Target, a septation protein of the SpoVG family from the Nitrospinae/Tectomicrobia group: MSSLQITDVKVYPFDTTGAGGKIKAFAEVVFNDALLIKGLKVVQGTGGGLFVSFPTQRSREGHFHELVVPLDNSIREMIRKKVIEEYKKLE

Starting antibody Fv: VH: EVQLVQSGPEVKKPGASIKVSCRASGYSTNNDNTTWVRQAPGQGLEWMGWIFIRFDYTNSAQKFQGRVTMTTDTSTSTAYMEVRSLRSDDTAVYYCARYVRDKKKGKSYSYWGQGTLVTVSS VL: DIVMTQSPLSLPVTLGQPASISCRSSRGLLDSSGNSRVNWFQQRPGQSPRRLIHNGNKLDSGVPDRFSGSGSRTDFTLKISRVEAEDVGVYYCMQTLDDTNTFGQGTKVEIK

Folding the sequences together gives this model.
């Protein structure tokens, strides 16, 4: 069983002065040159720290459900670290 | 430079819908969002919402949720804003806008369409 | 929604004199990066709006430096150091802190 490795990250920052205030960018991550995860968001929290929000879908009842859920905290942290590193290069 | 060209003026009856287009030309092909603002006659500006074209991500003002749909056609660099169930108090000039950051030159700009008058009367 | 309240709503000015427009928000607009999330717009008679100032005090490109923005937390000011004839129009503040934005009511500037 091969381990999951991030082989590409793309970050799409946008100007929040006319749009969403806490969302700083969208991002995409490729694992093992084989799996593309879209819809990641770089979000600035109230304490100033940056977070990565995972893709969600809104149900008919208005609830948000995550579509991509890292089951291993090390995978969640890998995604967060790589996405935020790429975001900071574009600042 | 960026130009935003909007569709022409329209007269609608209450209950109808209107779809306003906003086509971008020039520099703005670099993944902008489109903001929609309206202005009733003799009134101030009212923010309606925005769409981030690349990811089809939208937000709209609470009063318009359920009646307003914002979409894009990236092949023509055109954003659309549709208002359903029109009422007389939807009579306004509707503007589109884009905000552009040119990081190479360290410059920030706003570009606005010419406005689209929509008149709702019986 | 965050409420933005402008004063005055009508501002007669004299050419060559300074002018000042105030905007107050119903909650603090400082984001966690230290930016004041307020923009200022100008709409000349018969024209589309244009943005003058973003993030409280940053001047947009092509905007004359006689315009400046200042303020903190809930109180914000747009200043024109020396009014010119082309500055006639309506000025709006707008908050950008939330995912939805709100304009103030506008301040009409006219030459006296």
């Amino acid at each position: 069983m091969s381990s999951l490795q991030i082989t590409d990250v793309k970050v799409y920052p946008f100007d929040t002065t006319g749009a969403g205030g806490k969302i700083k960018a969208f991002a995409e991550v490729v694992f093992n040159d084989a799996l593309l995860i879209k819809g990641l968001k770089v979000v600035q929290g109230t304490g100033g720290g940056l977070f990565v929000s995972f893709p969600t879908q809104r149900s008919r009842e208005g609830h948000f459900h995550e579509l991509v859920v890292p089951l291993d905290n090390s995978i969640r942290e890998m995604i967060r670290k790589k996405v935020i590193e790429e975001y900071k290069k574009l600042e | 430079e960026v130009q935003l060209v909007q569709s022409g003026p329209e007269v609608k009856k209450p209950g109808a819908s209107i779809k306003v287009s906003c086509r971008a030309s020039g520099y703005s092909t670099n993944n902008d969002n489109t903001t929609w603002v309206r202005q009733a006659p003799g009134q101030g500006l009212e923010w309606m919402g925005w769409i981030f074209i690349r990811f089809d991500y939208t937000n709209s003002a609470q009063k318009f949720q359920g009646r307003v749909t914002m979409t894009t056609d990236t092949s023509t660099s055109t954003a659309y804003m549709e208002v359903r169930s029109l009422r007389s108090d939807d009579t306004a000039v509707y503007y589109c806008a884009r905000y552009v950051r040119d990081k190479k030159k360290g410059k920030s700009y706003s570009y606005w369409g010419q406005g689209t008058l929509v008149t709702v009367s019986s | 929604d965050i409420v933005m309240t402008q004063s005055p709503l009508s501002l007669p000015v004299t050419l060559g004199q300074p002018a000042s427009i105030s905007c107050r928000s119903s909650r603090g607009l400082l984001d966690s990066s230290g930016n004041s999330r307020v923009n200022w717009f100008q709409q000349r008679p018969g024209q589309s709006p244009r943005r003058l100032i973003h993030n409280g005090n940053k001047l947009d490109s092509g905007v004359p430096d006689r315009f400046s923005g200042s303020g903190s937390r809930t109180d914000f000011t747009l200043k024109i150091s020396r009014v010119e004839a082309e500055d006639v129009g309506v000025y709006y503040c707008m908050q950008t802190l939330d995912d939805t934005n709100t304009f103030g009511q506008g301040t009409k500037v006219e030459i006296k």

The site centred on the target's glycine-rich stretch from Asp15 to Gly21 and an aromatic patch of Tyr12, Phe14 and Phe26. Heavy-chain CDR-H2 covered the patch, while the light chain hydrogen-bonded to the stretch and to target Gln44. Residues are numbered sequentially along each chain. All structures and binding effects here were computed, not measured.

## Candidate 1

Heavy-chain Y99Q with light-chain T96D was predicted to hurt binding relative to the starting design, the first parent. Heavy-chain Tyr99 had rested on target Gly18, and light-chain Thr96 had grazed the same stretch. The candidate could not be placed reliably, so its contacts were unknown.

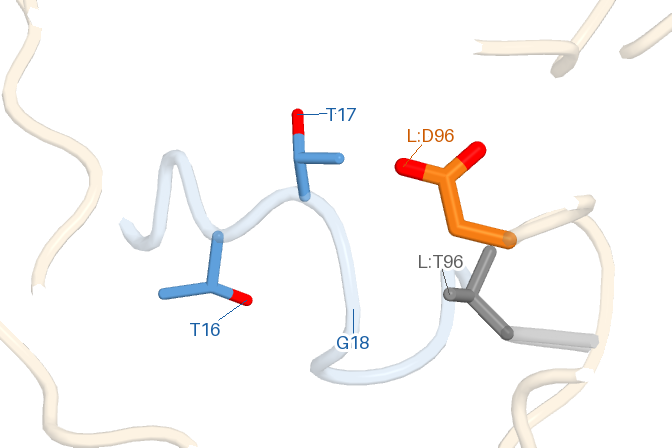
Light-chain T96D near target Thr16, Thr17 and Gly18, with the old side chain gray, the new one orange and target residues blue. Here and below, any dashes link polar atoms that lie close in one sampled model; the description keeps to bonds found in a majority of the models.

## Candidate 2

What light-chain S32A and L97Y did to predicted binding was strengthen it. Light-chain Ala32 stayed against target Gln44 but lost serine's hydrogen bonds, and Tyr97 on the same chain only brushed target Gly21. These contacts did not explain the gain. This candidate became the parent.

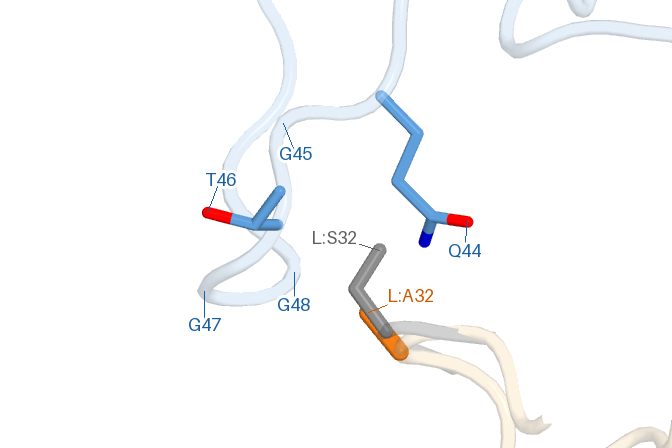
Light-chain S32A beside target Gln44 through Gly48.

## Candidate 3

With light-chain R37Q and N101L, the candidate was predicted to bind less strongly than the parent. Light-chain Arg37 had hydrogen-bonded to the target backbone at Thr16 and Gly21, as light-chain Asn101 had at Gly20. Neither the shorter glutamine nor the nonpolar leucine kept these bonds, a likely cause of the loss.

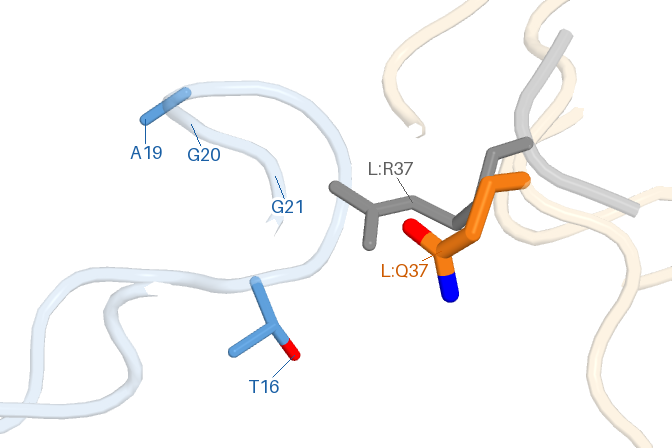
Light-chain R37Q near target Thr16, Gly20 and Gly21.

## Candidate 4

The modelled interaction was essentially unaffected by heavy-chain N33L with light-chain Y97S. Heavy-chain Leu33 kept the contact with target Phe14 and reached Ala19, while light-chain Ser97 remained marginal. Losses elsewhere, including heavy-chain Trp50 against target Phe14, may have offset the added packing. The parent stayed.

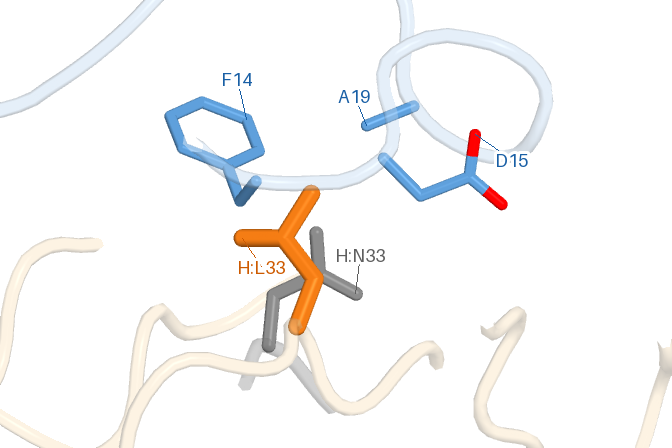
Heavy-chain N33L near target Phe14, Asp15 and Ala19.

## Candidate 5

Heavy-chain Y99K with light-chain R37S severely compromised predicted affinity, and no dependable pose emerged. The substitutions removed the ring on target Gly18 and the arginine that bonded to the target backbone, plausibly loosening both chains' hold on the glycine-rich stretch.

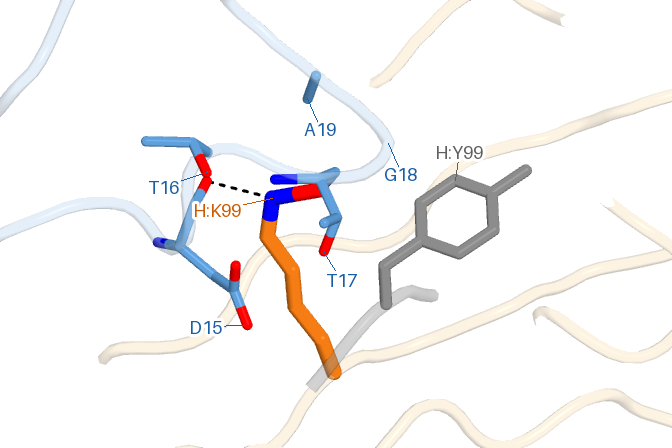
Heavy-chain Y99K beside target Asp15 through Ala19.

## Candidate 6

Heavy-chain R54K and light-chain S33Y left the antibody a weaker predicted binder. The lysine still lay against target Tyr12. The new tyrosine traded serine's hydrogen bond to target Gln44 for packing there and a bond to the Gly48 backbone. Its bulk may have disturbed light-chain Ala32, which lost its own Gln44 contact.

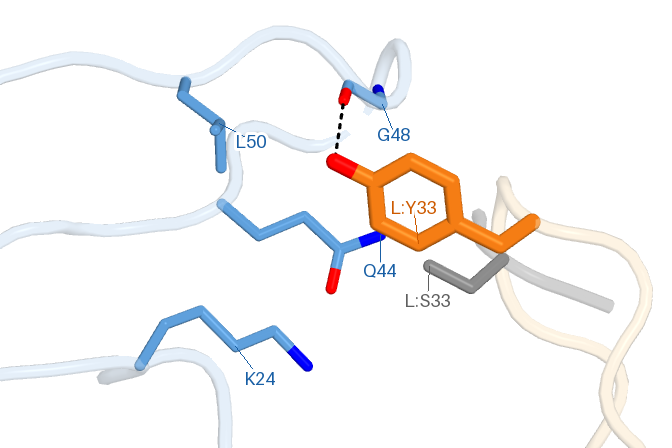
Light-chain S33Y near target Lys24, Gln44 and Gly48.

## Candidate 7

Heavy-chain R54Y with light-chain N101W was predicted to hurt binding badly. The arginine had leaned on target Tyr12, and the asparagine had bonded to the target's Gly20 backbone. Tryptophan may have been too large there, but without a reliable pose the cause remained open.

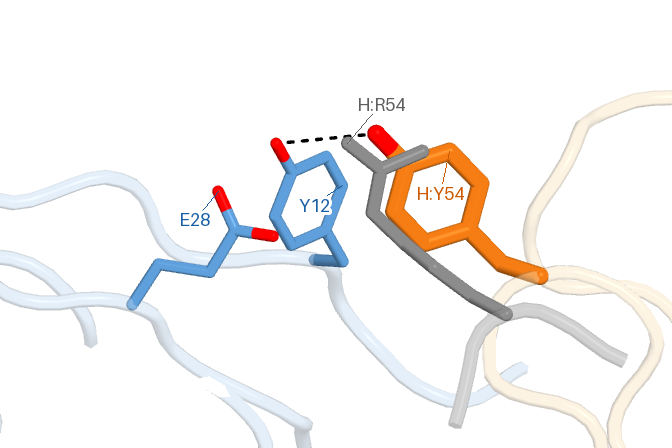
Heavy-chain R54Y near target Tyr12 and Glu28.

## Candidate 8

Heavy-chain Y57I with light-chain A32G and Y97F left predicted binding about as it was. Heavy-chain Ile57 kept target Phe26 but lost Ile23 and Lys41, and light-chain Gly32 only skimmed target Gln44. New hydrogen bonds, from heavy-chain Gln65 to target Arg58 and light-chain Arg37 to target Thr16, may have compensated. The substitutions were not kept.

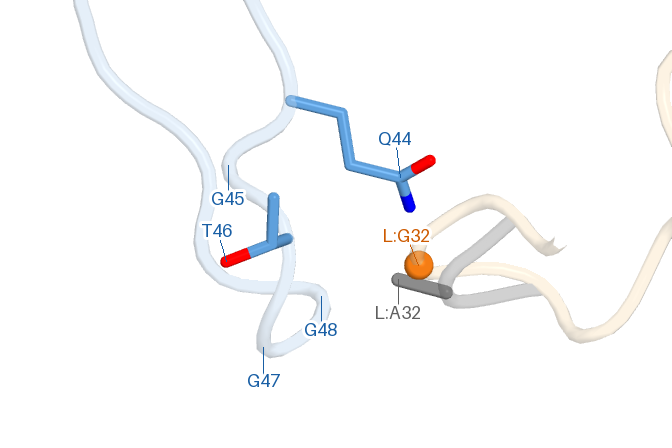
Light-chain A32G beside target Gln44 through Gly48.

## Candidate 9

With heavy-chain N33Y and light-chain T96V and D99E, the candidate was predicted to bind more strongly than the parent. Heavy-chain Asn33 had rested only on target Phe14. Tyrosine also covered target Gly18 and Ala19 and hydrogen-bonded to their backbone and that of Asp15. A ring with a polar tip plausibly suited this exposed backbone, although its effect was not isolated. The new light-chain side chains made only glancing contacts. All three substitutions were carried forward.

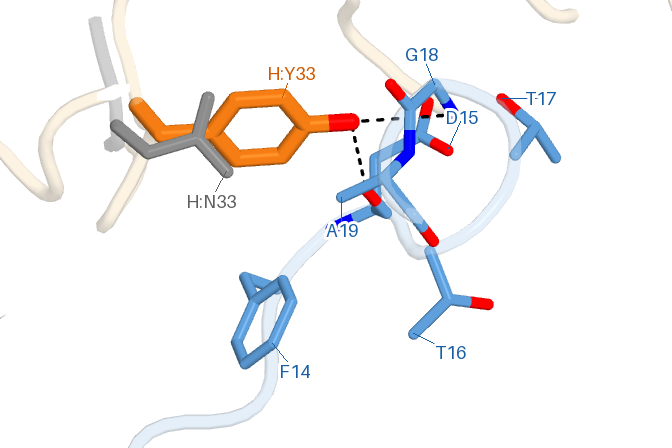
Heavy-chain N33Y beside target Phe14 through Ala19.

## Candidate 10

The computed interaction was largely unaffected by heavy-chain F52Y with light-chain S33D. Tyrosine covered target Phe14 and Phe26 as phenylalanine had. Aspartate kept the hydrogen bond to target Gln44 and added a salt bridge to Lys24. Other contacts came and went, perhaps cancelling any benefit, and the parent stayed.

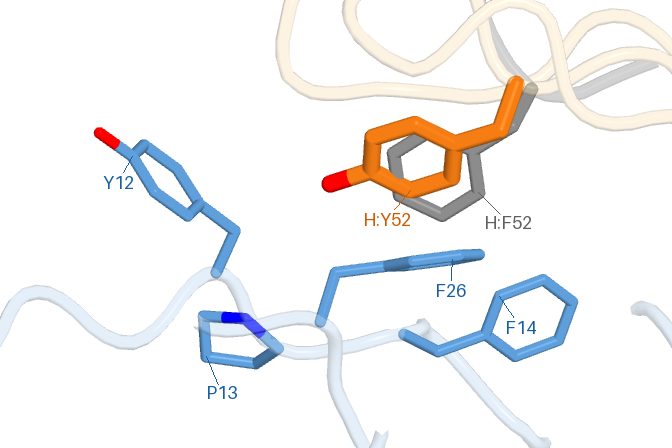
Heavy-chain F52Y near target Tyr12, Phe14 and Phe26.

## Candidate 11

Heavy-chain N31V, Y57K and R101P sharply reduced predicted affinity. Valine lost asparagine's contact with target Tyr12, and proline replaced a backbone hydrogen bond to target Asp15 with packing. Lysine merely grazed target Phe26 where tyrosine had spanned Ile23, Phe26 and Lys41. Thinner coverage of the aromatic patch probably contributed.

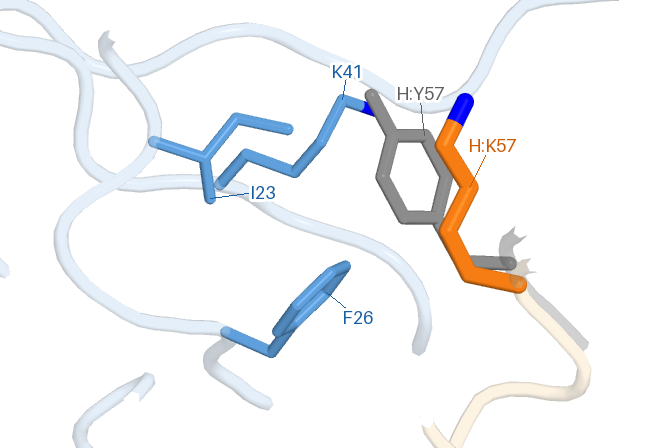
Heavy-chain Y57K near target Ile23, Phe26 and Lys41.

## Candidate 12

Heavy-chain V100H and K103V with light-chain Y97F made a weaker predicted binder. Heavy-chain position 100 stayed peripheral, and light-chain Phe97 kept the backbone hydrogen bond to target Gly21. Heavy-chain Val103 could not replace lysine's bond to the target's Leu90 backbone, one plausible source of the loss.

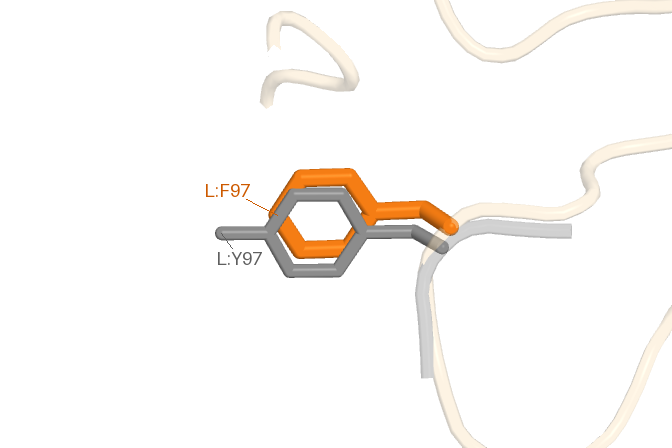
Light-chain Y97F, with no target residue near enough to be drawn.

## Candidate 13

Heavy-chain Y33W with F55I was predicted to hurt binding. Tryptophan kept the packing on target Phe14, Gly18 and Ala19 but lost tyrosine's hydrogen bonds to the backbone, suggesting that the hydroxyl mattered. Isoleucine still met target Tyr12 and Phe26, though removing a ring there may also have had a cost.

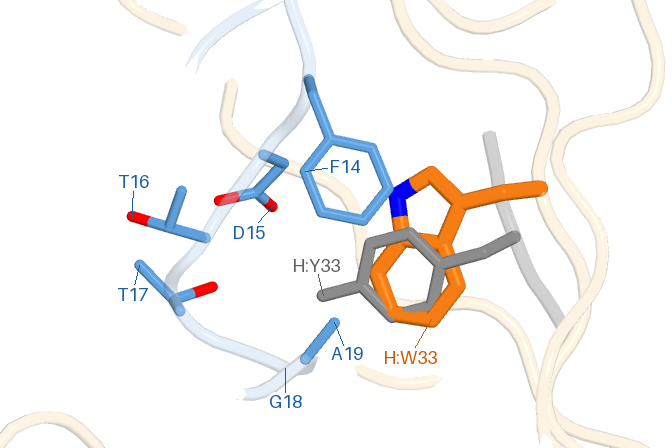
Heavy-chain Y33W beside target Phe14 through Ala19.

## Candidate 14

What heavy-chain D56G and light-chain S33D did to predicted binding was strengthen it. Light-chain Asp33 again paired with target Lys24 while keeping the bond to Gln44. Heavy-chain position 56 had no lasting target contact before or after. Since S33D had brought no net gain alongside heavy-chain F52Y, glycine may have helped indirectly by relaxing CDR-H2. This candidate became the parent.

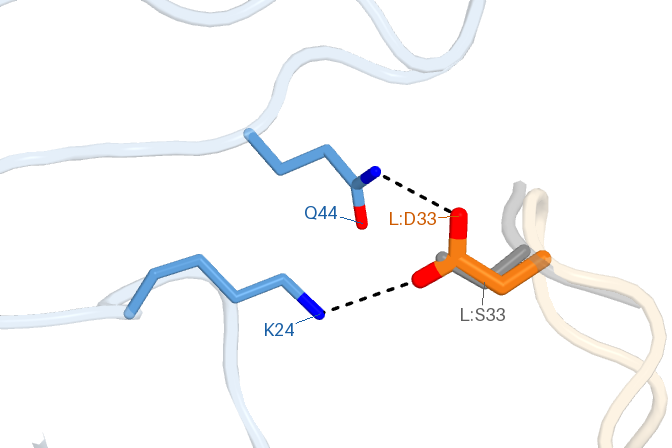
Light-chain S33D near target Lys24 and Gln44.

## Candidate 15

With heavy-chain F52Y and K107R and light-chain N101L, the candidate was predicted to bind about as strongly as the parent, which was retained. Tyrosine kept target Phe14 and Phe26 but lost Tyr12, and arginine, like lysine, did not engage the target. Leucine exchanged a hydrogen bond to target Gly20 for packing on Ala19, possibly an even trade.

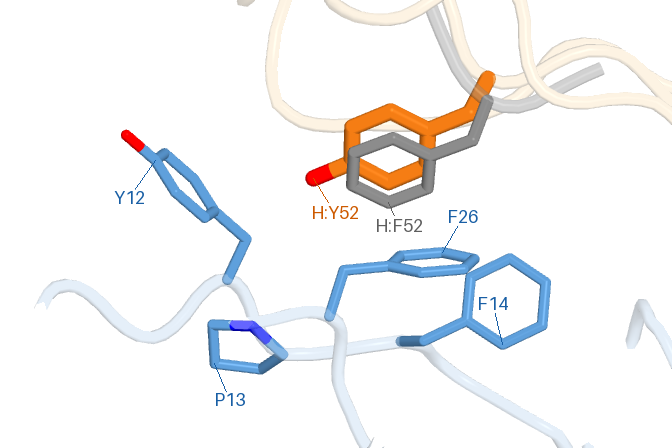
Heavy-chain F52Y beside target Tyr12, Pro13, Phe14 and Phe26.

## Candidate 16

The modelled interaction suffered greatly under heavy-chain F52L and Y57T with light-chain N55D. Leucine lost target Tyr12, while threonine gave up Ile23 and Lys41 and scarcely reached Phe26. Light-chain position 55 stayed marginal. Removing both rings from the aromatic patch was the likeliest explanation.

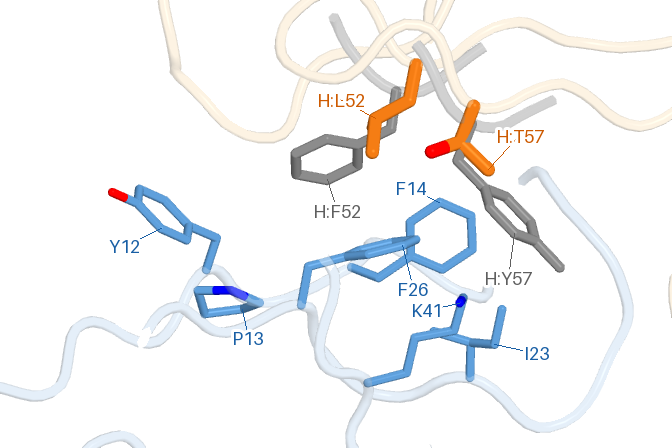
Heavy-chain F52L and Y57T near target Tyr12, Phe14, Ile23, Phe26 and Lys41.

## Candidate 17

Heavy-chain F52V and Y99V compromised predicted affinity. Heavy-chain Val52 kept target Phe14 and Phe26 but not Tyr12, and heavy-chain Val99 lost target Gly18. Valine was probably too short to stand in for these rings.

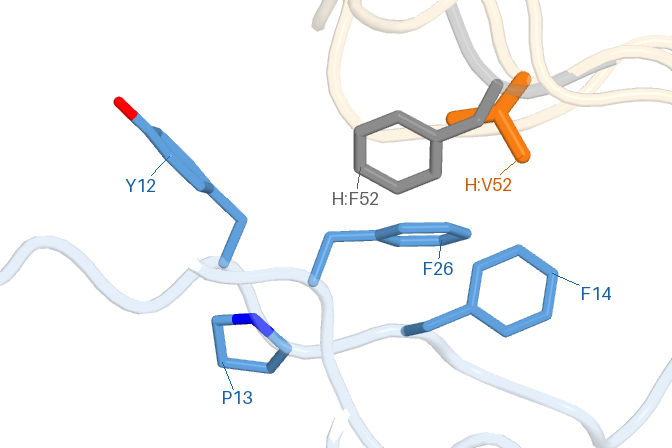
Heavy-chain F52V near target Tyr12, Phe14 and Phe26.

## Candidate 18

Heavy-chain N31R, Y33D and Y99M left the antibody a much weaker predicted binder. Methionine preserved the contact with target Gly18, but arginine lost target Tyr12. Aspartate kept none of heavy-chain Tyr33's packing or hydrogen bonds, probably the main cost, and may have been repelled by target Asp15.

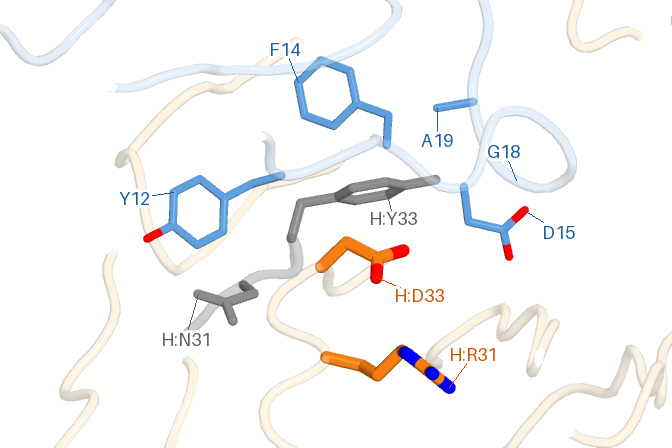
Heavy-chain Y33D and N31R near target Tyr12, Phe14, Asp15, Gly18 and Ala19.

## What the predictions favored

Candidate 14 was the best design, with far better predicted binding than the start and a moderately confident modelled interface. It carried heavy-chain N33Y and D56G and light-chain S32A, S33D, T96V, L97Y and D99E.

Final sequence: VH: EVQLVQSGPEVKKPGASIKVSCRASGYSTNNDYTTWVRQAPGQGLEWMGWIFIRFGYTNSAQKFQGRVTMTTDTSTSTAYMEVRSLRSDDTAVYYCARYVRDKKKGKSYSYWGQGTLVTVSS VL: DIVMTQSPLSLPVTLGQPASISCRSSRGLLDADGNSRVNWFQQRPGQSPRRLIHNGNKLDSGVPDRFSGSGSRTDFTLKISRVEAEDVGVYYCMQVYDETNTFGQGTKVEIK

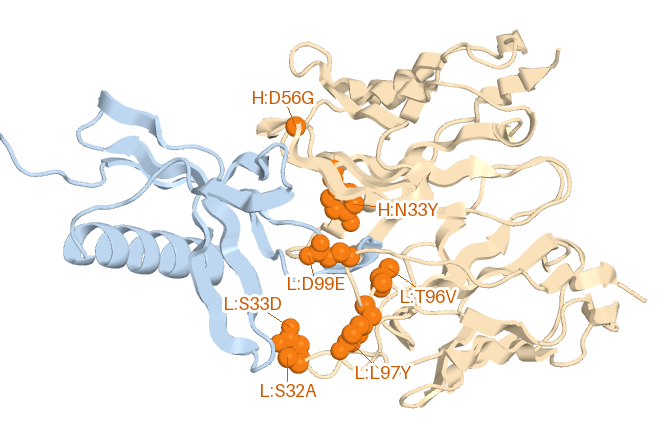
The final complex, with the target pale blue, the antibody pale orange and side chains that differ from the start as orange spheres.

Substitutions always came in groups, so preferences at single positions remain inferences. Over the target's aromatic patch, the predictions favored rings at heavy-chain Trp50, Phe52, Phe55 and Tyr57, with heavy-chain Asn31 and Arg54 against target Tyr12. Tyrosine appeared tolerable at heavy-chain position 52.

Along the glycine-rich stretch, they favored heavy-chain Tyr33 for both packing and hydrogen bonding, heavy-chain Tyr99 against target Gly18, and hydrogen-bond donors at light-chain Arg37, Asn39, Arg51 and Asn101. At light-chain position 33, a small acidic side chain complemented target Lys24 and Gln44.

The predictions argued against shrinking heavy-chain Phe52, giving up heavy-chain Tyr33's hydrogen bonds, shortening light-chain Arg37, or replacing heavy-chain Tyr99 or Arg54. Every candidate with one of those changes was predicted to bind more weakly than its parent.